# Reading nanobody mutations against a DUF7736 domain-containing protein

Target, a DUF7736 domain-containing protein: MNWKMTMEQLTQEQAIAFHDSGAWKQMGIRERAVFQMAQDRLCMPFSEFHKACEEVLGRPVYTHEFGMNRDGLQAELEGKAKAPTLEEILAMLPAEKTVVLMHNGE

Starting nanobody, numbered sequentially along its chain: EVQLVESGGGLVQPGGSLRLSCTASGMISIILEMGWYRQAPGNQRELAATIDYDGKTNYADSVKGRFTISRDKNTVYLQMNSLKPEDTAVYYCHLERVLIYRNFSSYWGQGTQVTVSS

In silico complex, binder last:
């Protein structure tokens, strides 16, 4: 079992500190991708997470894949799934459970 | 809460043009991607055009060369030229965002009808 896959979730304060201090810079490229993918909260600049994923996977990663196919990206990063085709990537749809609200509390 | 306000749809003759706009307002921190998806009756919603935080654009093959997406801060625009009857659909604005302290979130507008007919 990869111990990194069972890492504790950073709290809000920890994620801010990790991001702002630049602690993520001490991680290698694969470590950045794996660590951030396992966290609920963004703890490094998104552009660095994106770049790390692309380097590890050896392919362009479209931005919408992170929102629409995060589980698939994680599986691919872990070597458990193959890369989607461009056609599959362009056909991805946002999760139906994310609902547009016109207002709250206004 | 994030709100998306769409405008610019309507009825146009084949060969005509329309310009859609969508403004995101409310609590917004990091916009990862904005774009337009469309849905014709009886079909699945499909990507028409997107533009991400890095300025990278993606277009469906069926609209390439005719549609142009652009973004100015929280507003995304879709210039639709050389419109065809096949472009008839409800166009939905889409926003993907992330907060440093929260998960990724996806939002849709209520949709604006585009009808291309003689």
């Amino acid at each position: 079992m990869n111990w990194k896959m069972t890492m504790e979730q950073l709290t809000q304060e920890q994620a801010i500190a990790f991001h702002d201090s630049g602690a993520w810079k001490q991680m290698g490229i694969r470590e950045r991708a794996v660590f951030q993918m396992a966290q609920d909260r963004l703890c490094m600049p998104f552009s660095e997470f994106h770049k790390a994923c692309e380097e590890v996977l050896g392919r362009p990663v479209y931005t919408h894949e992170f929102g629409m196919n995060r589980d698939g990206l994680q599986a691919e990063l872990e070597g458990k799934a193959k890369a989607p085709t461009l056609e599959e990537i362009l056909a991805m749809l946002p999760a139906e459970k994310t609902v547009v609200l016109m207002h709250n509390g206004e | 809460e994030v709100q998306l306000v769409e405008s610019g749809g309507g009825l146009v003759q084949p060969g005509g043009s329309l310009r859609l706009s969508c403004t995101a307002s409310g609590m917004i921190s990091i916009i990862l991607e904005m774009g337009w998806y469309r849905q014709a009756p009886g079909n699945q919603r499909e990507l028409a055009a997107t533009i991400d935080y890095d300025g990278k654009t993606n277009y469906a093959d069926s609209v390439k060369g005719r549609f142009t997406i652009s973004r100015d801060k929280n507003t995304v625009y879709l210039q639709m030229n050389s419109l065809k009857p096949e472009d008839t659909a409800v166009y939905y604005c889409h926003l993907e965002r992330v907060l440093i302290y929260r998960n990724f979130s996806s939002y849709w507008g209520q949709g604006t009808q585009v009808t291309v007919s003689s």

All structures and binding effects here are model predictions, not experimental findings.

## 1. I30E

Problem: What does I30E, in the binder's CDR1, do to predicted binding?

Solution: Computed binding goes up, and this variant becomes the reference, the best design so far. Both Ile30 and Glu30 only graze target Leu42, so contacts do not explain the gain. A charged side chain may simply suit this peripheral position.

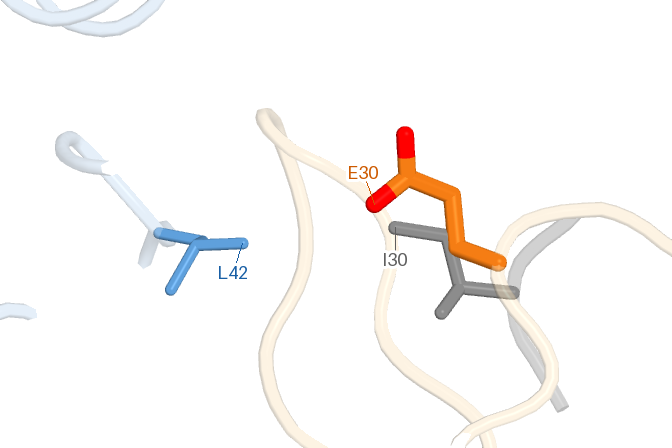
I30E beside target Leu42, with the old side chain gray, the new one orange and target residues blue. Only one of the repeated predictions is pictured each time, with dashes for its possible hydrogen bonds; a bond that most other predictions lack is treated as absent in the text.

## 2. I100T

Problem: How does the smaller, more polar side chain of I100T fare in CDR3?

Solution: It underperforms in silico and is dropped. Binder Ile100 rests against Ile16 and His19 on a target helix, whereas the threonine variant cannot be placed reliably. Nonpolar bulk here probably helps seat the loop.

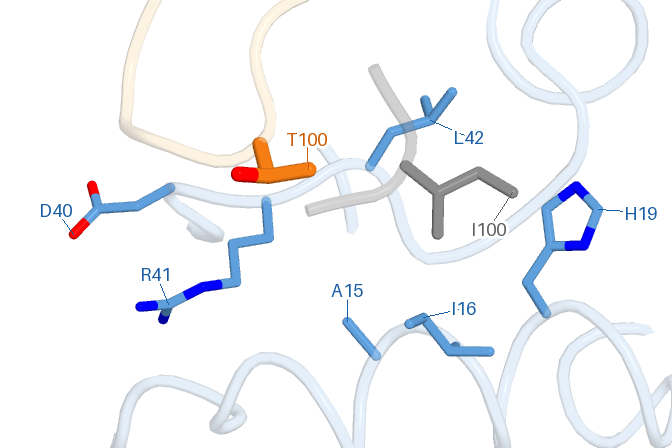
I100T overlaid on the reference pose, near target Ile16, His19 and Leu42.

## 3. N58I + R97A

Problem: What follows from combining N58I in CDR2 with R97A in CDR3?

Solution: The pair is predicted to strengthen binding greatly and becomes the reference. Like asparagine, Ile58 lies against target Tyr62, but it offers the ring a more hydrophobic partner. Neither Arg97 nor Ala97 makes a lasting target contact.

The pose shifts. Binder His94 gains target Pro94, and binder Arg102 gains Ala15 and Ile16. Binder Ile100, Asn103 and Phe104 lose their contacts with target His19, Arg70 and Phe66, respectively. Better packing or a rearranged CDR3 could be responsible, and neither mutation can be credited alone.

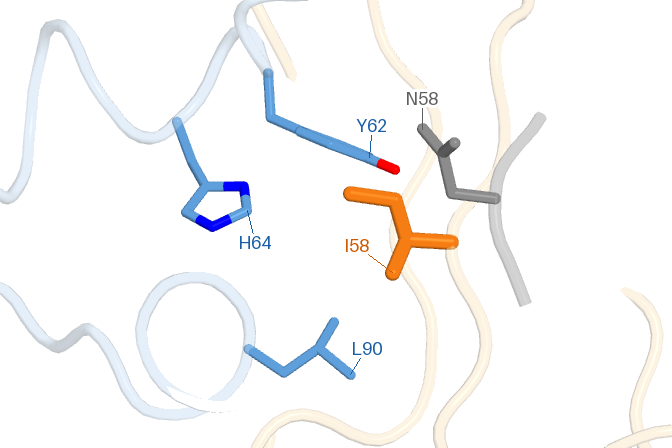
N58I with target Tyr62, His64 and Leu90.

## 4. Y101F + S106N

Problem: Does the CDR3 pair Y101F + S106N change predicted binding?

Solution: Computed binding holds level, and the reference stays. Phe101 keeps the tyrosine's packing on target Gln12 and its backbone hydrogen bond to Arg41, so the hydroxyl appears dispensable. Ser106 has no persistent contact, and Asn106 only brushes target Gly67, Pro94, Ala95 and Thr98.

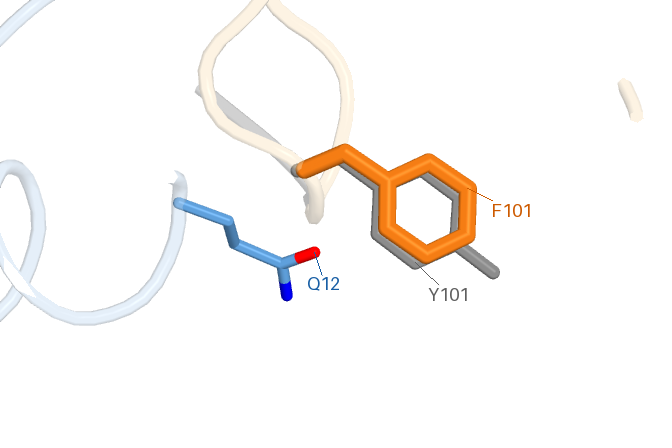
Y101F beside target Gln12.

## 5. L32M + E33P

Problem: How does CDR1 respond to L32M + E33P?

Solution: The pair is computed to be unfavorable and is discarded. Met32 still meets target Phe46, and Pro33 still meets Thr63 and His64. Binder Glu30 and Asp52 gain hydrogen bonds to the target backbone, and binder Lys56 gains a salt bridge to Glu54, while binder Tyr37 loses Met68. These changes do not readily explain the decline. Proline may strain the binder's backbone, though methionine could also contribute.

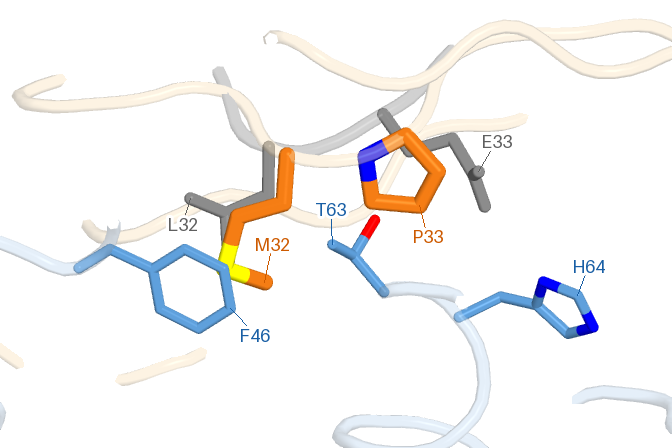
L32M + E33P with target Phe46, Thr63 and His64.

## 6. Y101F + S106H

Problem: What happens when Y101F is paired with S106H instead?

Solution: The variant is neutral in silico and is not kept. The pose moves, and His106 settles against target Gly67 and Thr98. Phe101 retains Gln12 but loses the backbone bond to Arg41. Binder Ile58 adds target His64 and Leu90, and Arg102 adds His19, while binder Glu33 and Tyr37 release Thr63 and Met68. The gains and losses may cancel.

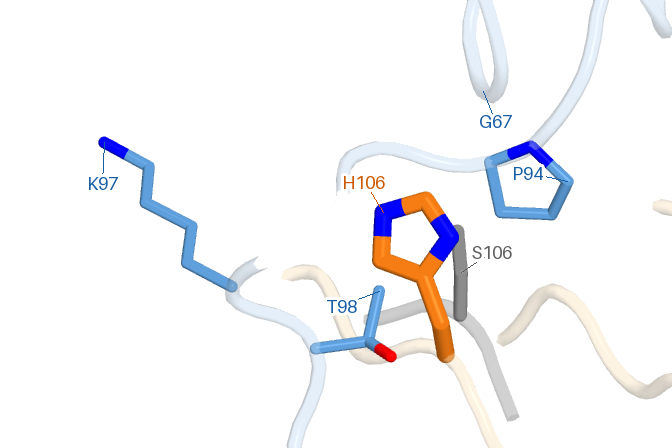
S106H near target Gly67, Pro94, Lys97 and Thr98.

## 7. Y53R + R102G

Problem: What is the effect of Y53R in CDR2 together with R102G in CDR3?

Solution: Computed binding goes down sharply, so the reference stands. The variant has no dependable pose. In the reference, binder Tyr53 lies against target Phe46, Ser47 and His50 and hydrogen-bonds to His50. Binder Arg102 covers target Ala15, Ile16, Arg41 and Leu42 and hydrogen-bonds to the Leu42 backbone. Glycine removes that side chain and may loosen the loop, but the two mutations' effects cannot be separated.

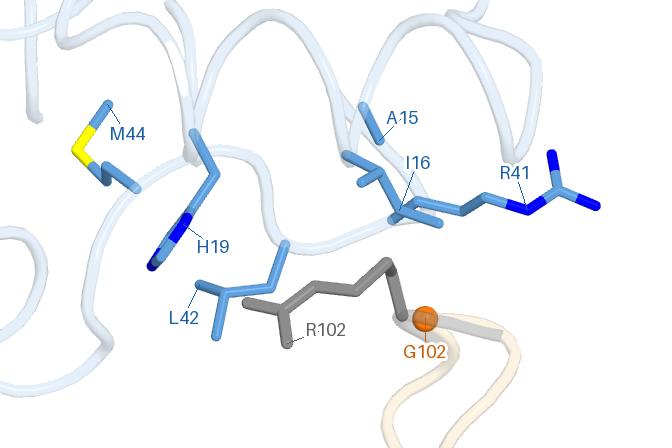
R102G overlaid on the reference pose, near target Ala15, Ile16, Arg41 and Leu42.

## 8. E30R + S106D

Problem: How do the charge changes of E30R + S106D, in CDR1 and CDR3, fare?

Solution: Predicted binding is essentially unchanged, and neither is kept. Arg30 loses the glutamate's faint contacts with target Leu42 and Phe46. Asp106 skims target Gly67, whose backbone gains a hydrogen bond from binder Glu96. The earlier gain at position 30 therefore seems unlikely to depend on negative charge.

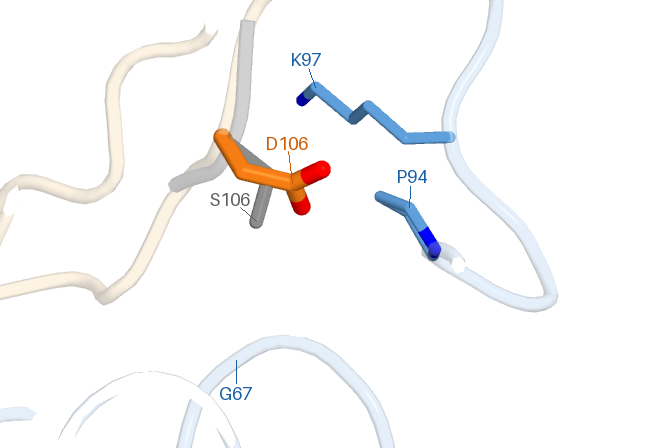
S106D near target Gly67, Pro94 and Lys97.

## 9. Y101L

Problem: What does removing an aromatic ring from CDR3 with Y101L do?

Solution: Computed binding stays about the same, as does the reference. Although the pose shifts, Leu101 preserves the packing on target Gln12 and the backbone bond to Arg41. Neither interaction appears to need a ring.

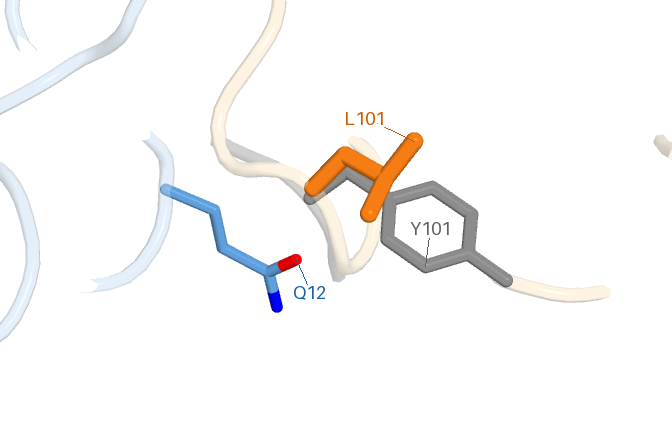
Y101L beside target Gln12.

## 10. Y53K

Problem: How does a positive charge in CDR2, through Y53K, affect the prediction?

Solution: The variant ties with the reference in silico and is set aside. Lys53 keeps the contact with target Phe46 and the hydrogen bond to His50, but no longer packs on Ser47 or His50. Binder Ile58 and Glu96 pick up target His64 and Met68, as Glu33 and Tyr37 lose Thr63 and Met68. Lysine's carbon chain and polar tip seem to stand in for tyrosine, so positive charge alone is unlikely to explain variant 7.

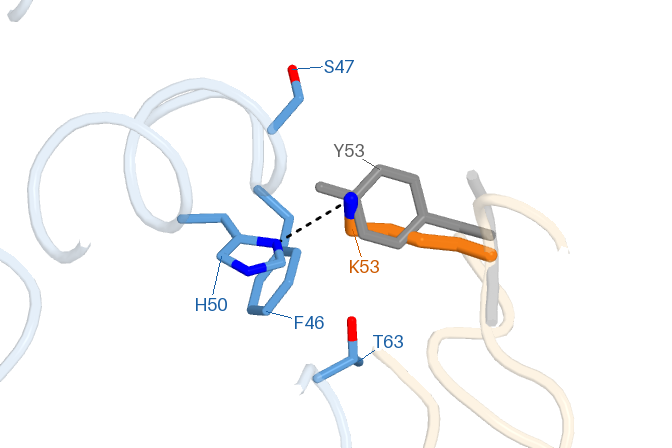
Y53K with target Phe46, Ser47, His50 and Thr63.

## 11. R102Y + S105K

Problem: What comes of R102Y + S105K in CDR3?

Solution: The pair is computed to be neutral and is not adopted. Tyr102 keeps target Ile16, Leu42 and the backbone-to-backbone bond, adds His19, and gives up Ala15, Arg41 and the other bond to Leu42. Position 105 stays clear of the target. Binder Phe104 gains Asp40 and Arg41, while binder His94 loses Pro94. A large side chain at 102 may matter more than arginine itself.

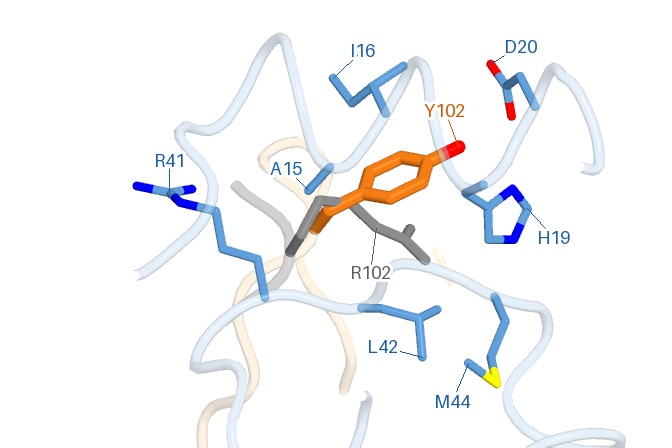
R102Y with target Ile16, His19, Arg41 and Leu42.

## 12. K56Y + V98W

Problem: How do the aromatic mutations K56Y in CDR2 and V98W in CDR3 perform?

Solution: They are predicted to weaken binding greatly and are dropped. Tyr56, like lysine, lies on target Tyr62. Where Val98 touches only target Leu42, Trp98 also reaches Gln36, Arg41, Phe46, Phe49 and Arg70 and hydrogen-bonds to the Asp40 backbone. However, the pose shifts, and although binder Phe104 gains Gly67, Arg102 loses Ala15, Ile16 and Arg41. Tryptophan plausibly crowds the loop out of position, though Tyr56 may share the cost.

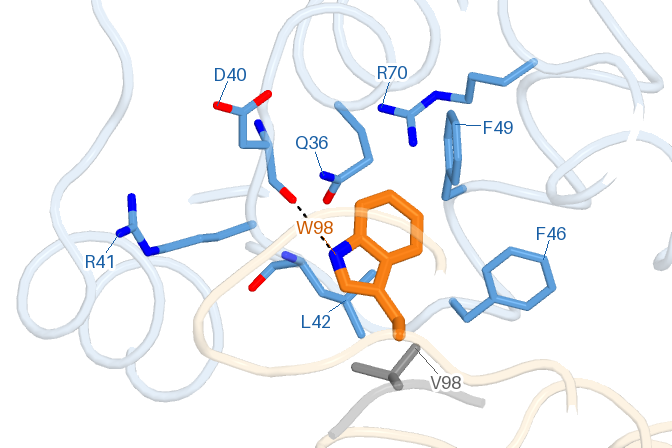
V98W among target Gln36, Asp40, Arg41, Leu42, Phe46, Phe49 and Arg70.

## 13. V98I + S106D

Problem: What does V98I + S106D do in CDR3?

Solution: Computed binding shows no real change, and the reference remains. Ile98 sits on target Leu42 as valine does, and Asp106 merely grazes Pro94. There appears to be room for an extra carbon at 98, but no reward for it.

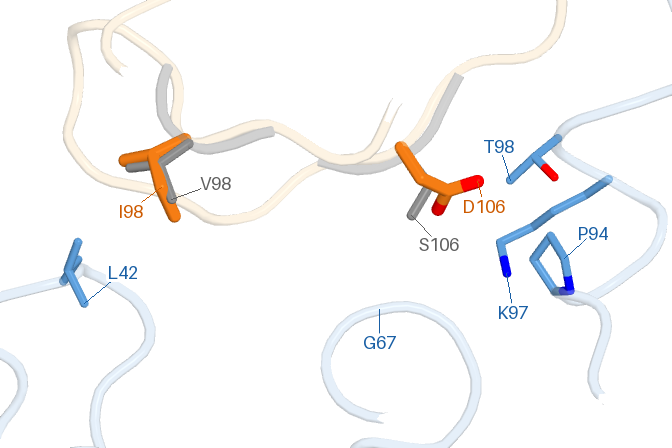
V98I + S106D with target Leu42, Gly67 and Pro94.

## 14. S106T

Problem: Does S106T alone in CDR3 make a difference?

Solution: It matches the reference in silico and is not retained. Thr106 lightly touches target Gly67 and Thr98. Binder Trp108 gains target Met68, while binder His94 loses Pro94. Position 106 looks like a tolerant edge of the interface.

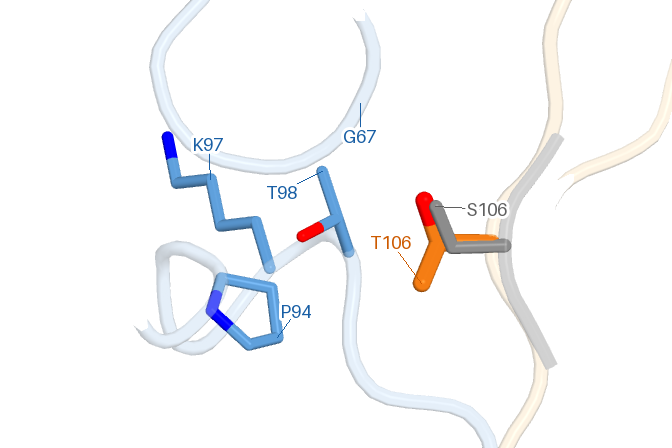
S106T near target Gly67, Pro94, Lys97 and Thr98.

## 15. Y101T + Y107E

Problem: What happens when Y101T + Y107E replaces two CDR3 tyrosines?

Solution: The variant outperforms the reference in silico and takes its place. Thr101 maintains the Gln12 contact and the backbone bond to target Arg41. Glu107 gives up the tyrosine's packing on target Val100 and just reaches Lys97, and binder His94 loses Pro94. Attraction between Glu107 and target Lys97 might help, but no salt bridge is modelled and neither mutation is tested alone.

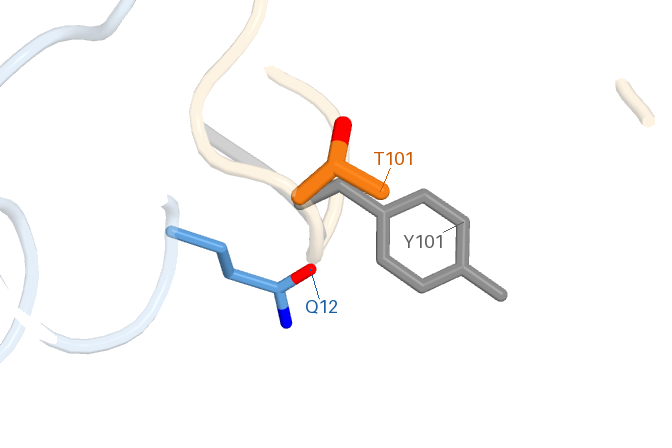
Y101T beside target Gln12.

## 16. D52I + Y53Q

Problem: How does D52I + Y53Q in CDR2 compare with the updated reference?

Solution: Predicted binding is comparable, and the pair is not kept. Ile52 exchanges the aspartate's hydrogen bond and packing with target Thr63 for contacts with Tyr62 and His64. Gln53 keeps Phe46 but loses Ser47 and the His50 bond. Binder Gln53 and Leu32 now touch Thr63 and form backbone hydrogen bonds to it, perhaps compensating. Binder Glu33 moves from Thr63 to Met68, which binder Tyr37 and His94 release.

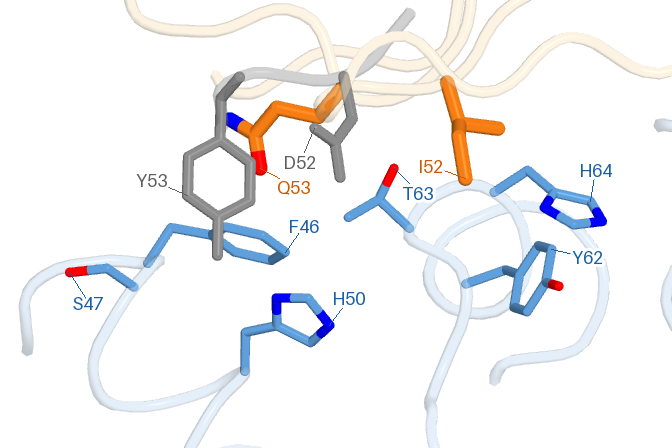
D52I + Y53Q with target Phe46, His50, Tyr62, Thr63 and His64.

## 17. F104Y

Problem: What does adding a hydroxyl with F104Y do in CDR3?

Solution: The mutation is computed to be neutral, leaving the reference in place. Phe104 nestles against target Leu42, Phe46 and Phe49, whereas Tyr104 keeps only Leu42. Binder Glu30 gains a hydrogen bond to the Phe46 backbone, and binder Tyr37 and His94 trade Met68 for Pro94. These adjustments may offset the lost aromatic packing.

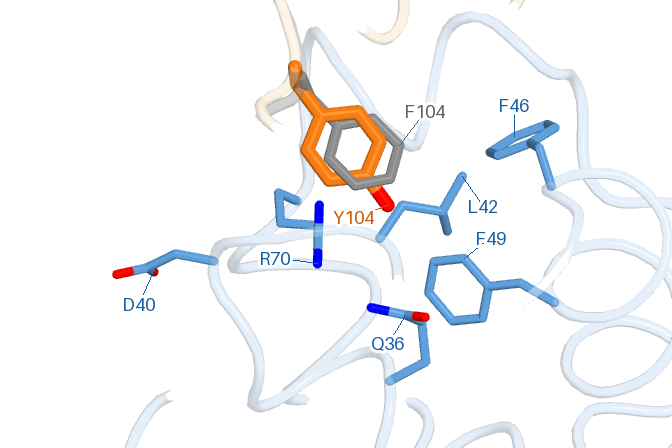
F104Y with target Leu42, Phe46, Phe49 and Arg70.

## 18. T101V + F104D

Problem: What is the result of T101V + F104D in CDR3?

Solution: The pair is computed to be strongly unfavorable and is discarded. Val101 keeps target Gln12 but loses the backbone bond to Arg41. Asp104 forms a salt bridge with target Arg70 while abandoning Leu42, Phe46 and Phe49, and binder Arg102 also loses its packing on Leu42. Variant 6 tolerates losing the Arg41 bond, so the likelier cause is replacing a ring with a charge at this hydrophobic patch, though that is not isolated.

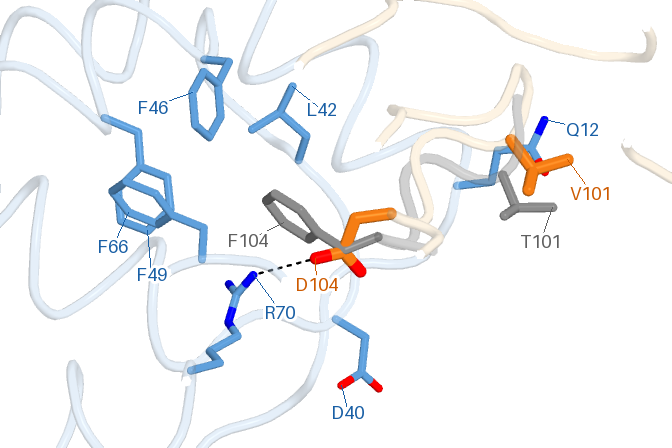
T101V + F104D with target Gln12, Leu42, Phe46, Phe49 and Arg70.

## The resulting design

The best design is variant 15, which carries I30E + N58I + R97A + Y101T + Y107E. It far outperforms the starting nanobody in silico, and its interface is predicted with confidence.

Final sequence: EVQLVESGGGLVQPGGSLRLSCTASGMISEILEMGWYRQAPGNQRELAATIDYDGKTIYADSVKGRFTISRDKNTVYLQMNSLKPEDTAVYYCHLEAVLITRNFSSEWGQGTQVTVSS

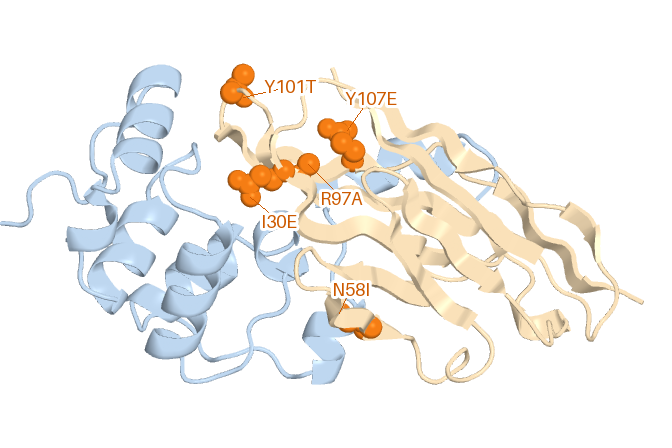
The whole final complex, with the target pale blue, the binder pale orange and side chains that differ from the start as orange spheres.

## What this target wants from a binder

The predictions favor a CDR3 that covers target Leu42 and its neighbors. That means a modest aliphatic side chain at binder position 98, isoleucine over threonine at 100, a large residue at 102 whose backbone pairs with Leu42, and an aromatic ring at 104. Position 101 meets target Gln12 with a range of side chains, and 106 is similarly permissive.

In CDR1 and CDR2, the favored design puts Leu32 on target Phe46, Glu33 and Asp52 at Thr63, and Lys56 and Ile58 on Tyr62. Position 53 suits a side chain that reaches Phe46 and has a polar end, while peripheral position 30 accepts either charge. Binder Tyr37, Arg45 and Trp108 provide framework packing around target Leu93. Ile58 with Ala97, and Thr101 with Glu107, are supported as pairs.

The predictions argue against threonine at 100 and, on evidence from paired mutations only, against proline at 33, tryptophan at 98, glycine at 102 and aspartate at 104. Extra contacts or a new salt bridge do not by themselves raise computed binding, particularly when CDR3 loses its existing packing.